Engineer: The surface in question belongs to a eukaryotic peptide-methionine (S)-S-oxide reductase, where helices and loops mix aromatic side chains with polar and charged ones. The design is an 84-residue minibinder.

Target sequence: MDSSSASSIAQGPDDDIPAPGQEFAQFGAGCFWGVELAYQRLPGVTKTEVGYTQGLLHNPTYNDVCTGTTNHSEVVRVQYDPKECSFDSLLDVFWARHDPTTLNRQGNDVGTQYRSGIYYYTPEQEKAARDSLEKQQKVLNRKIVTEILPAKKFYRAEEYHQQYLAKGGRFGFKQSTEKGCNDPIRCYG

Starting binder: NAIEMYILMYKAKLYIFEYKDKIPDKEKLFNYLKENKKELGLSKINDQQIEHFIVEVDPEYKGMSKEEVKKDLKKKIEELKKLL

Analyst: Every structure and binding effect here is computed from modelled interfaces rather than measured. Each candidate is built on and compared with the incumbent, the best design so far. That is initially the starting binder, which has no reliable placement on the target.

Engineer: Is E51L likely to gain or lose affinity?

Analyst: Likely to lose it. The swap replaces an acid in helix 3 with a hydrophobic side chain, but neither version docks convincingly, so contacts cannot explain the loss.

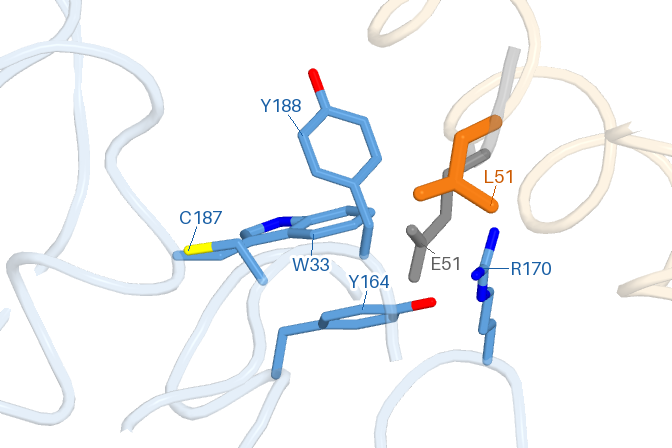
E51L near target W33, Y164 and R170, with the old side chain gray, the new one orange and target residues blue. Dashes in these pictures mark polar contacts in a single prediction; some don't hold up in repeat predictions, and the text doesn't count them.

Engineer: Do M9E and Q49L together damage the interface?

Analyst: Yes, binding likely suffers. Helix 1 gains a charge and helix 3 loses an amide. The placement stays uncertain, and neither swap can be singled out.

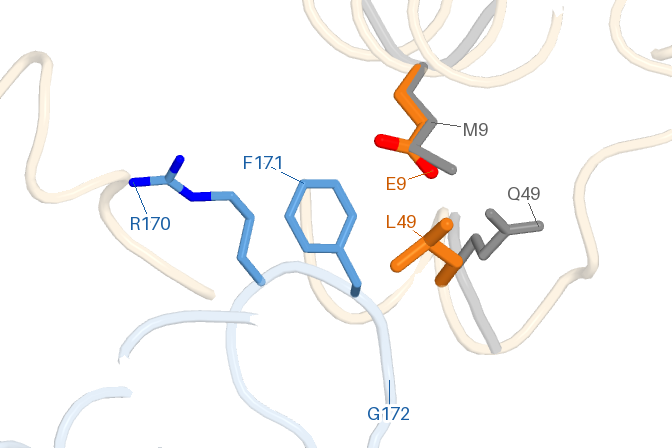
M9E and Q49L near target R170, F171 and G172, with the old binder overlaid on the new pose.

Engineer: Can I order Y6L, M9V, E27Q and F53K without losing binding?

Analyst: No, binding likely drops. These swaps span three helices and remove two aromatic rings, again with no dependable pose to interpret.

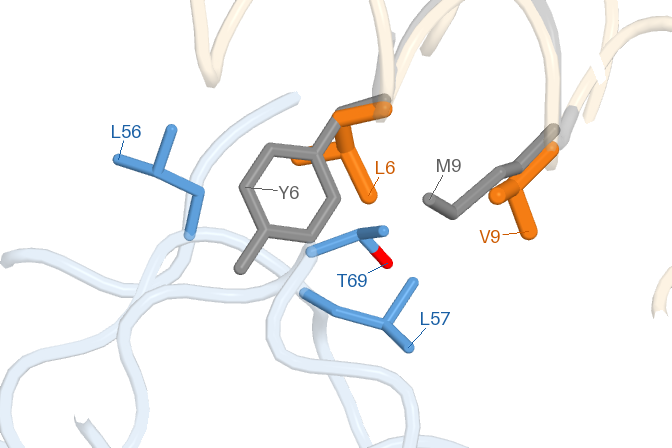
Y6L and M9V near target L56, L57 and T69, with the old binder overlaid on the new pose.

Engineer: Does binding rise after M9I?

Analyst: Yes, predicted binding rises sharply, and this becomes the incumbent. The binder now has a defined pose, with I9 in helix 1 against target N63, C66 and T67. Compact, branched isoleucine may fit there better than flexible methionine. Valine is similar, but its candidate carries three other swaps that could mask a benefit.

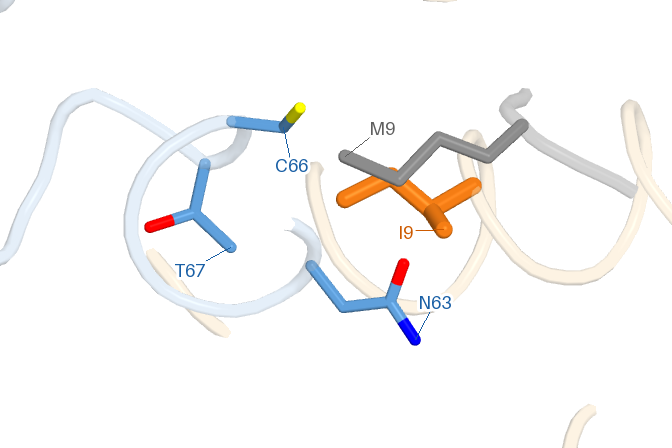
M9I beside target N63, C66 and T67.

Engineer: Assess whether K13H with E27M gains or loses affinity.

Analyst: It likely loses a great deal. In the incumbent, K13 in helix 1 hydrogen-bonds to target N63, and E27 in helix 2 rests against target F171. With both charged side chains replaced, the pose becomes uncertain. Either swap could be responsible.

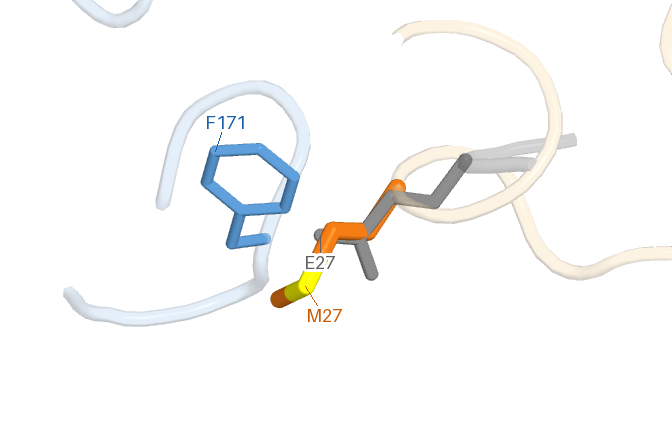
E27M beside target F171.

Engineer: Would F30Q, Q48Y, Q49V and F53I harm the interface?

Analyst: Yes, binding likely suffers badly. Binder F30 lies against target R170. In helix 3, Q48, Q49 and F53 all meet target Y62, and Q48 also hydrogen-bonds to target E74 and Y114. The candidate has no clear placement, perhaps because so much changes around that tyrosine at once.

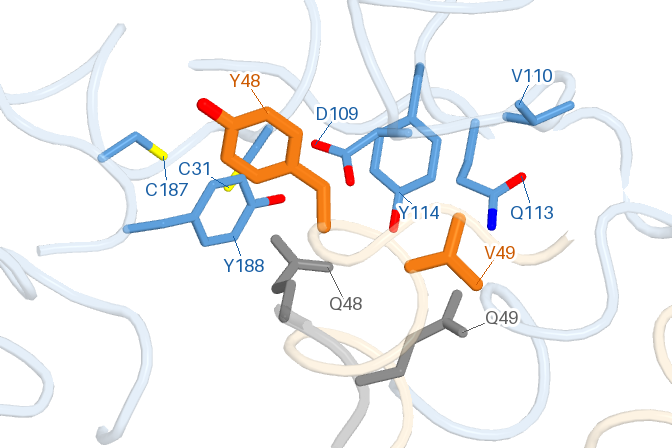
Q48Y and Q49V overlaid on the earlier pose, near target C31, D109, Y114 and Y188.

Engineer: Is Y6E safe to order?

Analyst: No, expect a steep drop in binding. Y6 in helix 1 hydrogen-bonds to target D64 and lies against D64 and T67, and this swap alone unsettles the pose. Glutamate removes the ring and would put an acid beside an acid, plausibly trading packing for repulsion.

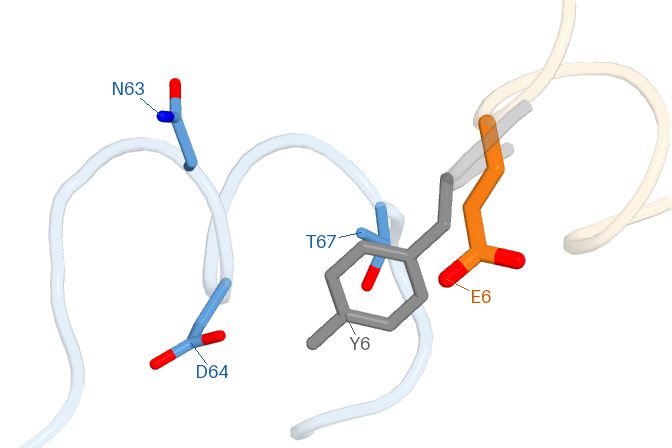
Y6E beside target N63, D64 and T67.

Engineer: Determine whether binding rises after Y6N, F30W, N46H and D47W.

Analyst: No, it is predicted to fall a long way. Besides altering binder Y6 and F30, this replaces loop residue N46, which hydrogen-bonds to target D109 and Y114, and neighboring D47, which touches target Y188. No trustworthy pose remains to show which swap matters.

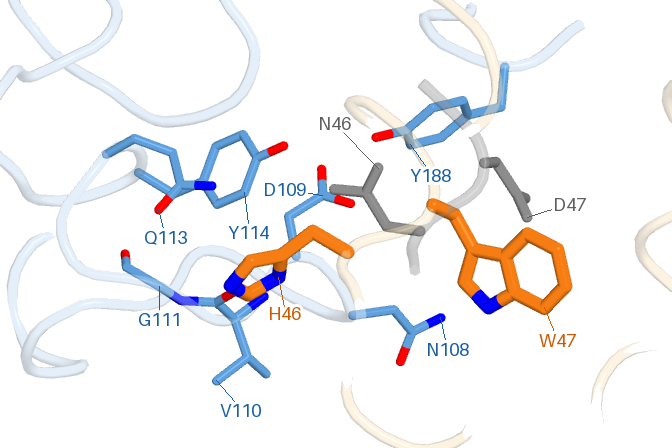
N46H and D47W overlaid on the earlier pose, near target N108, D109, Y114 and Y188.

Engineer: Which way does affinity go with H52I?

Analyst: Likely far down. H52 in helix 3 sits against target Y62, E158 and H161, hydrogen-bonding to the last. Isoleucine offers neither a flat ring nor polar nitrogens, which may be why the binder no longer docks reliably.

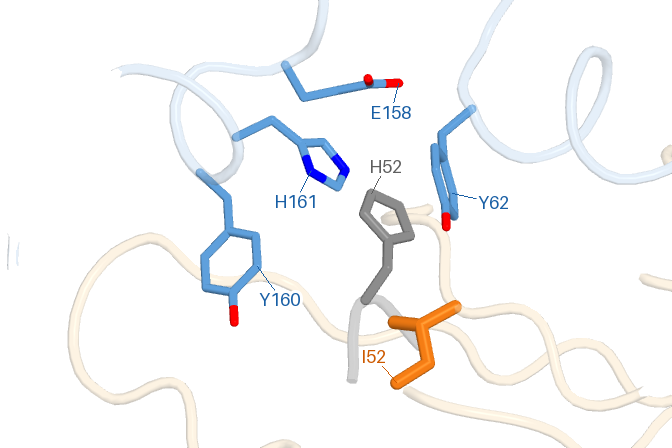
H52I overlaid on the earlier pose, near target Y62, E158, Y160 and H161.

Engineer: Can you tell me whether N46T with Q48H damages the interface?

Analyst: It likely benefits binding, and both swaps carry forward. Binder T46 keeps the hydrogen bond to target D109. Position 48 gives up its bonds to target Y62, E74 and Y114, instead bonding to D109 and nestling against C31 and Y188. Binder H52 gains packing with target F32 and W33, and binder F53 with C66, although binder Q49 leaves target Y62 and E51 loses its bond to target Y160. The new packing may outweigh those losses.

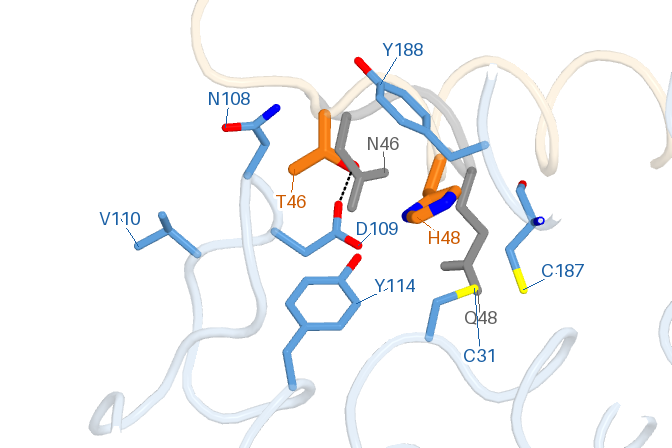
Q48H and N46T near target C31, D109, Y114 and Y188.

Engineer: Can I order Y10R with D47F without worrying?

Analyst: No, binding likely drops. Position 10 loses a marginal touch on target N63. F47 reaches target N108 and Y188, where the incumbent's aspartate has no stable contact. However, the bonds from binder K13 to target N63 and binder T46 to target D109 disappear, with T46 turning to target Y114. The added contacts apparently do not compensate.

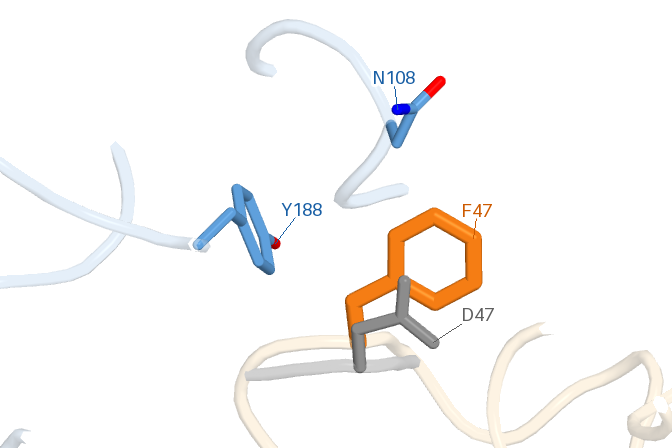
D47F beside target N108 and Y188.

Engineer: Does binding rise with E4R, E35D, E56Q and K74E in the binder?

Analyst: Yes, it is predicted to rise, and all four join the incumbent. Only position 56, in helix 3, steadily touches the target. Glutamate rests against target Y160, while glutamine also hydrogen-bonds to it and to N63. An amide can donate hydrogen bonds where a carboxylate cannot, a plausible explanation, though the swap is not isolated.

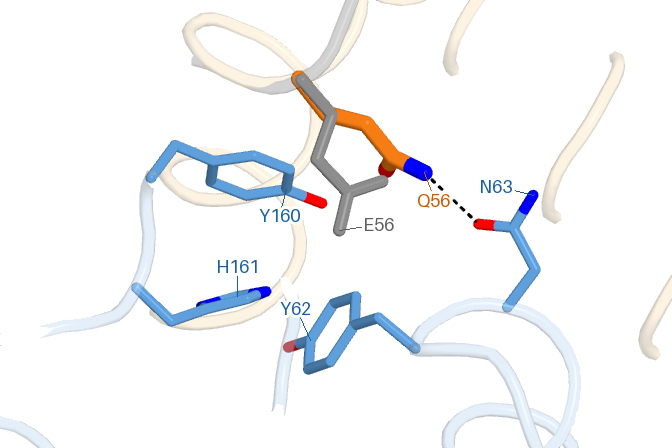
E56Q near target Y62, N63, Y160 and H161.

Engineer: Is a candidate with Y10E, I23F, P59A and K62S likely to gain or lose affinity?

Analyst: Likely to gain, making it the incumbent. The swapped residues explain little: A59 meets target Y160 as proline does, E10 only grazes target N63, and binder loop positions 23 and 62 make no lasting contact. Elsewhere, binder E27 gains a salt bridge to target R170, which may offset hydrogen bonds lost by binder K13 and Q56.

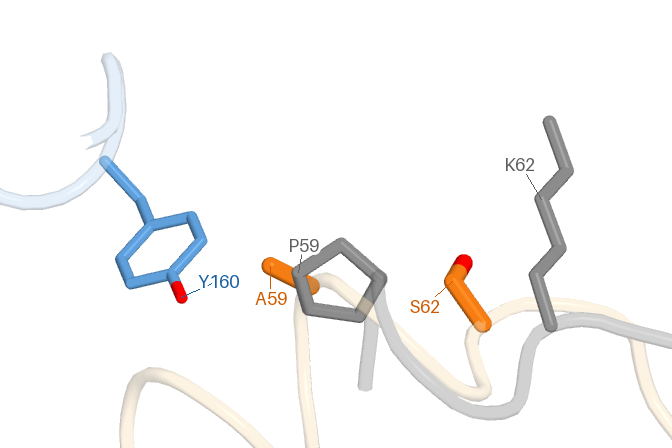
P59A and K62S shown with target Y160.

Engineer: Do L40M, H48Q, F53L and Q56E damage the interface?

Analyst: Yes, binding likely suffers severely. Position 40 stays out of contact. Q48 touches more of the target's aromatics, but it and binder T46 lack the bonds to target D109. L53 loses the ring's packing against target Y62 and C66, E56 leaves target Y160, and binder E27 loses its salt bridge. Any of these could contribute.

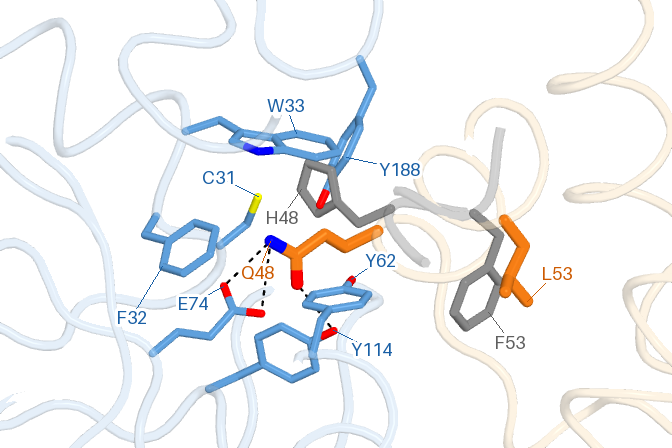
H48Q and F53L near target C31, W33, Y62, Y114 and Y188.

Engineer: Could I order K13M alone and keep binding?

Analyst: No, binding likely drops. Lysine and methionine both merely brush target N63, so local contacts do not explain it. The salt bridge from binder E27 to target R170 disappears, suggesting an indirect effect.

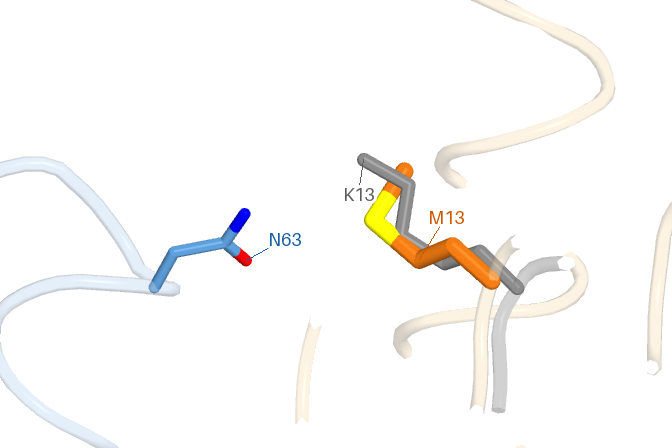
K13M beside target N63.

Engineer: Does binding go up after I9W, K26Y, F30W and Q56T?

Analyst: No, predicted binding falls heavily. In the incumbent, I9 and Q56 meet target N63, while K26 and F30 lie against target R170. The candidate has no settled pose. Bulkier rings may crowd those sites, and threonine may lack glutamine's reach.

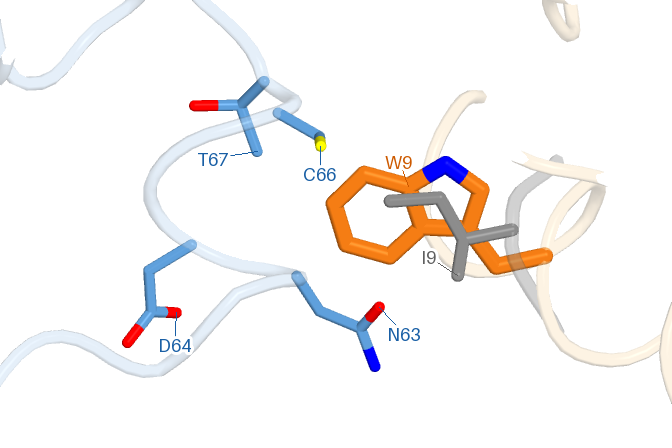
I9W near target N63, D64, C66 and T67.

Engineer: Assess whether T46S, H48Q, Q49I and Q56E gain or lose affinity.

Analyst: They likely lose it. S46 hydrogen-bonds to target Y114 instead of D109, and Q48 bonds to target Y62, E74 and Y114, with a backbone bond to D109. But I49 cannot keep glutamine's bond to target Y114, binder E56 and I9 let go of target N63, and binder E27 loses its salt bridge. A richer network at one position seems not to repay losses elsewhere.

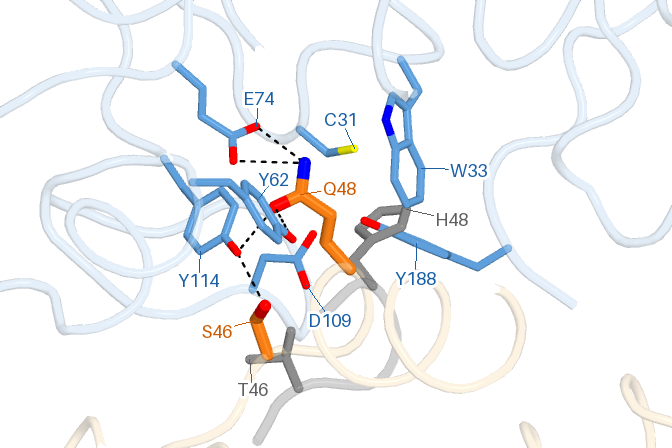
H48Q and T46S near target Y62, E74, D109 and Y114.

Engineer: Which design comes out best overall?

Analyst: The incumbent carrying E4R, M9I, Y10E, I23F, E35D, N46T, Q48H, E56Q, P59A, K62S and K74E. It is predicted to bind far better than the start, with a confidently modelled interface.

Final binder: NAIRMYILIEKAKLYIFEYKDKFPDKEKLFNYLKDNKKELGLSKITDHQIEHFIVQVDAEYSGMSKEEVKKDLEKKIEELKKLL

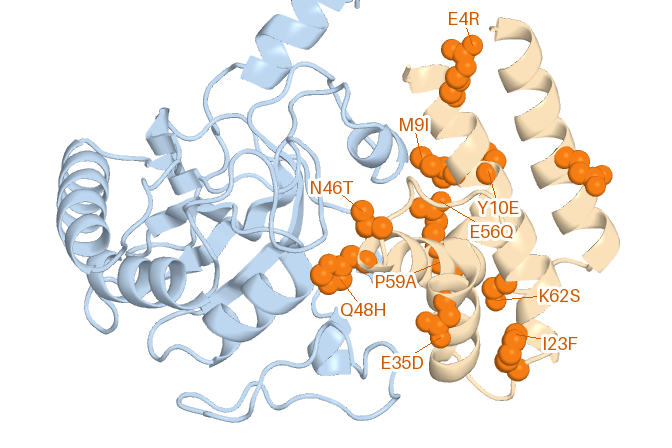
The final complex, with the target pale blue, the binder pale orange and side chains that differ from the start as orange spheres.

Engineer: What does this target want from a binder?

Analyst: In helix 1, the predictions favor tyrosine at 6 for packing and hydrogen bonding to target D64, and compact, hydrophobic isoleucine at 9 against target N63. In helix 3, they favor histidine at 52, a polar ring among target F32, W33, Y62 and H161. Single swaps support those three choices, and also lysine over methionine at 13.

The other preferences rest on grouped swaps and contacts. Polar T46 and H48 bond to target D109, aromatic F53 covers target Y62 and C66, and the amides of Q49 and Q56 reach target Y114 and N63, respectively. Binder acids E27 and E51 pair with target R170, against which binder K26 and F30 also rest.

The predictions disfavor an acid at 6, isoleucine in place of the ring at 52, and combinations that add bulky aromatics at 9, 30, 47 or 48. They favor keeping all three contacting helices engaged over adding contacts at one spot while others come loose.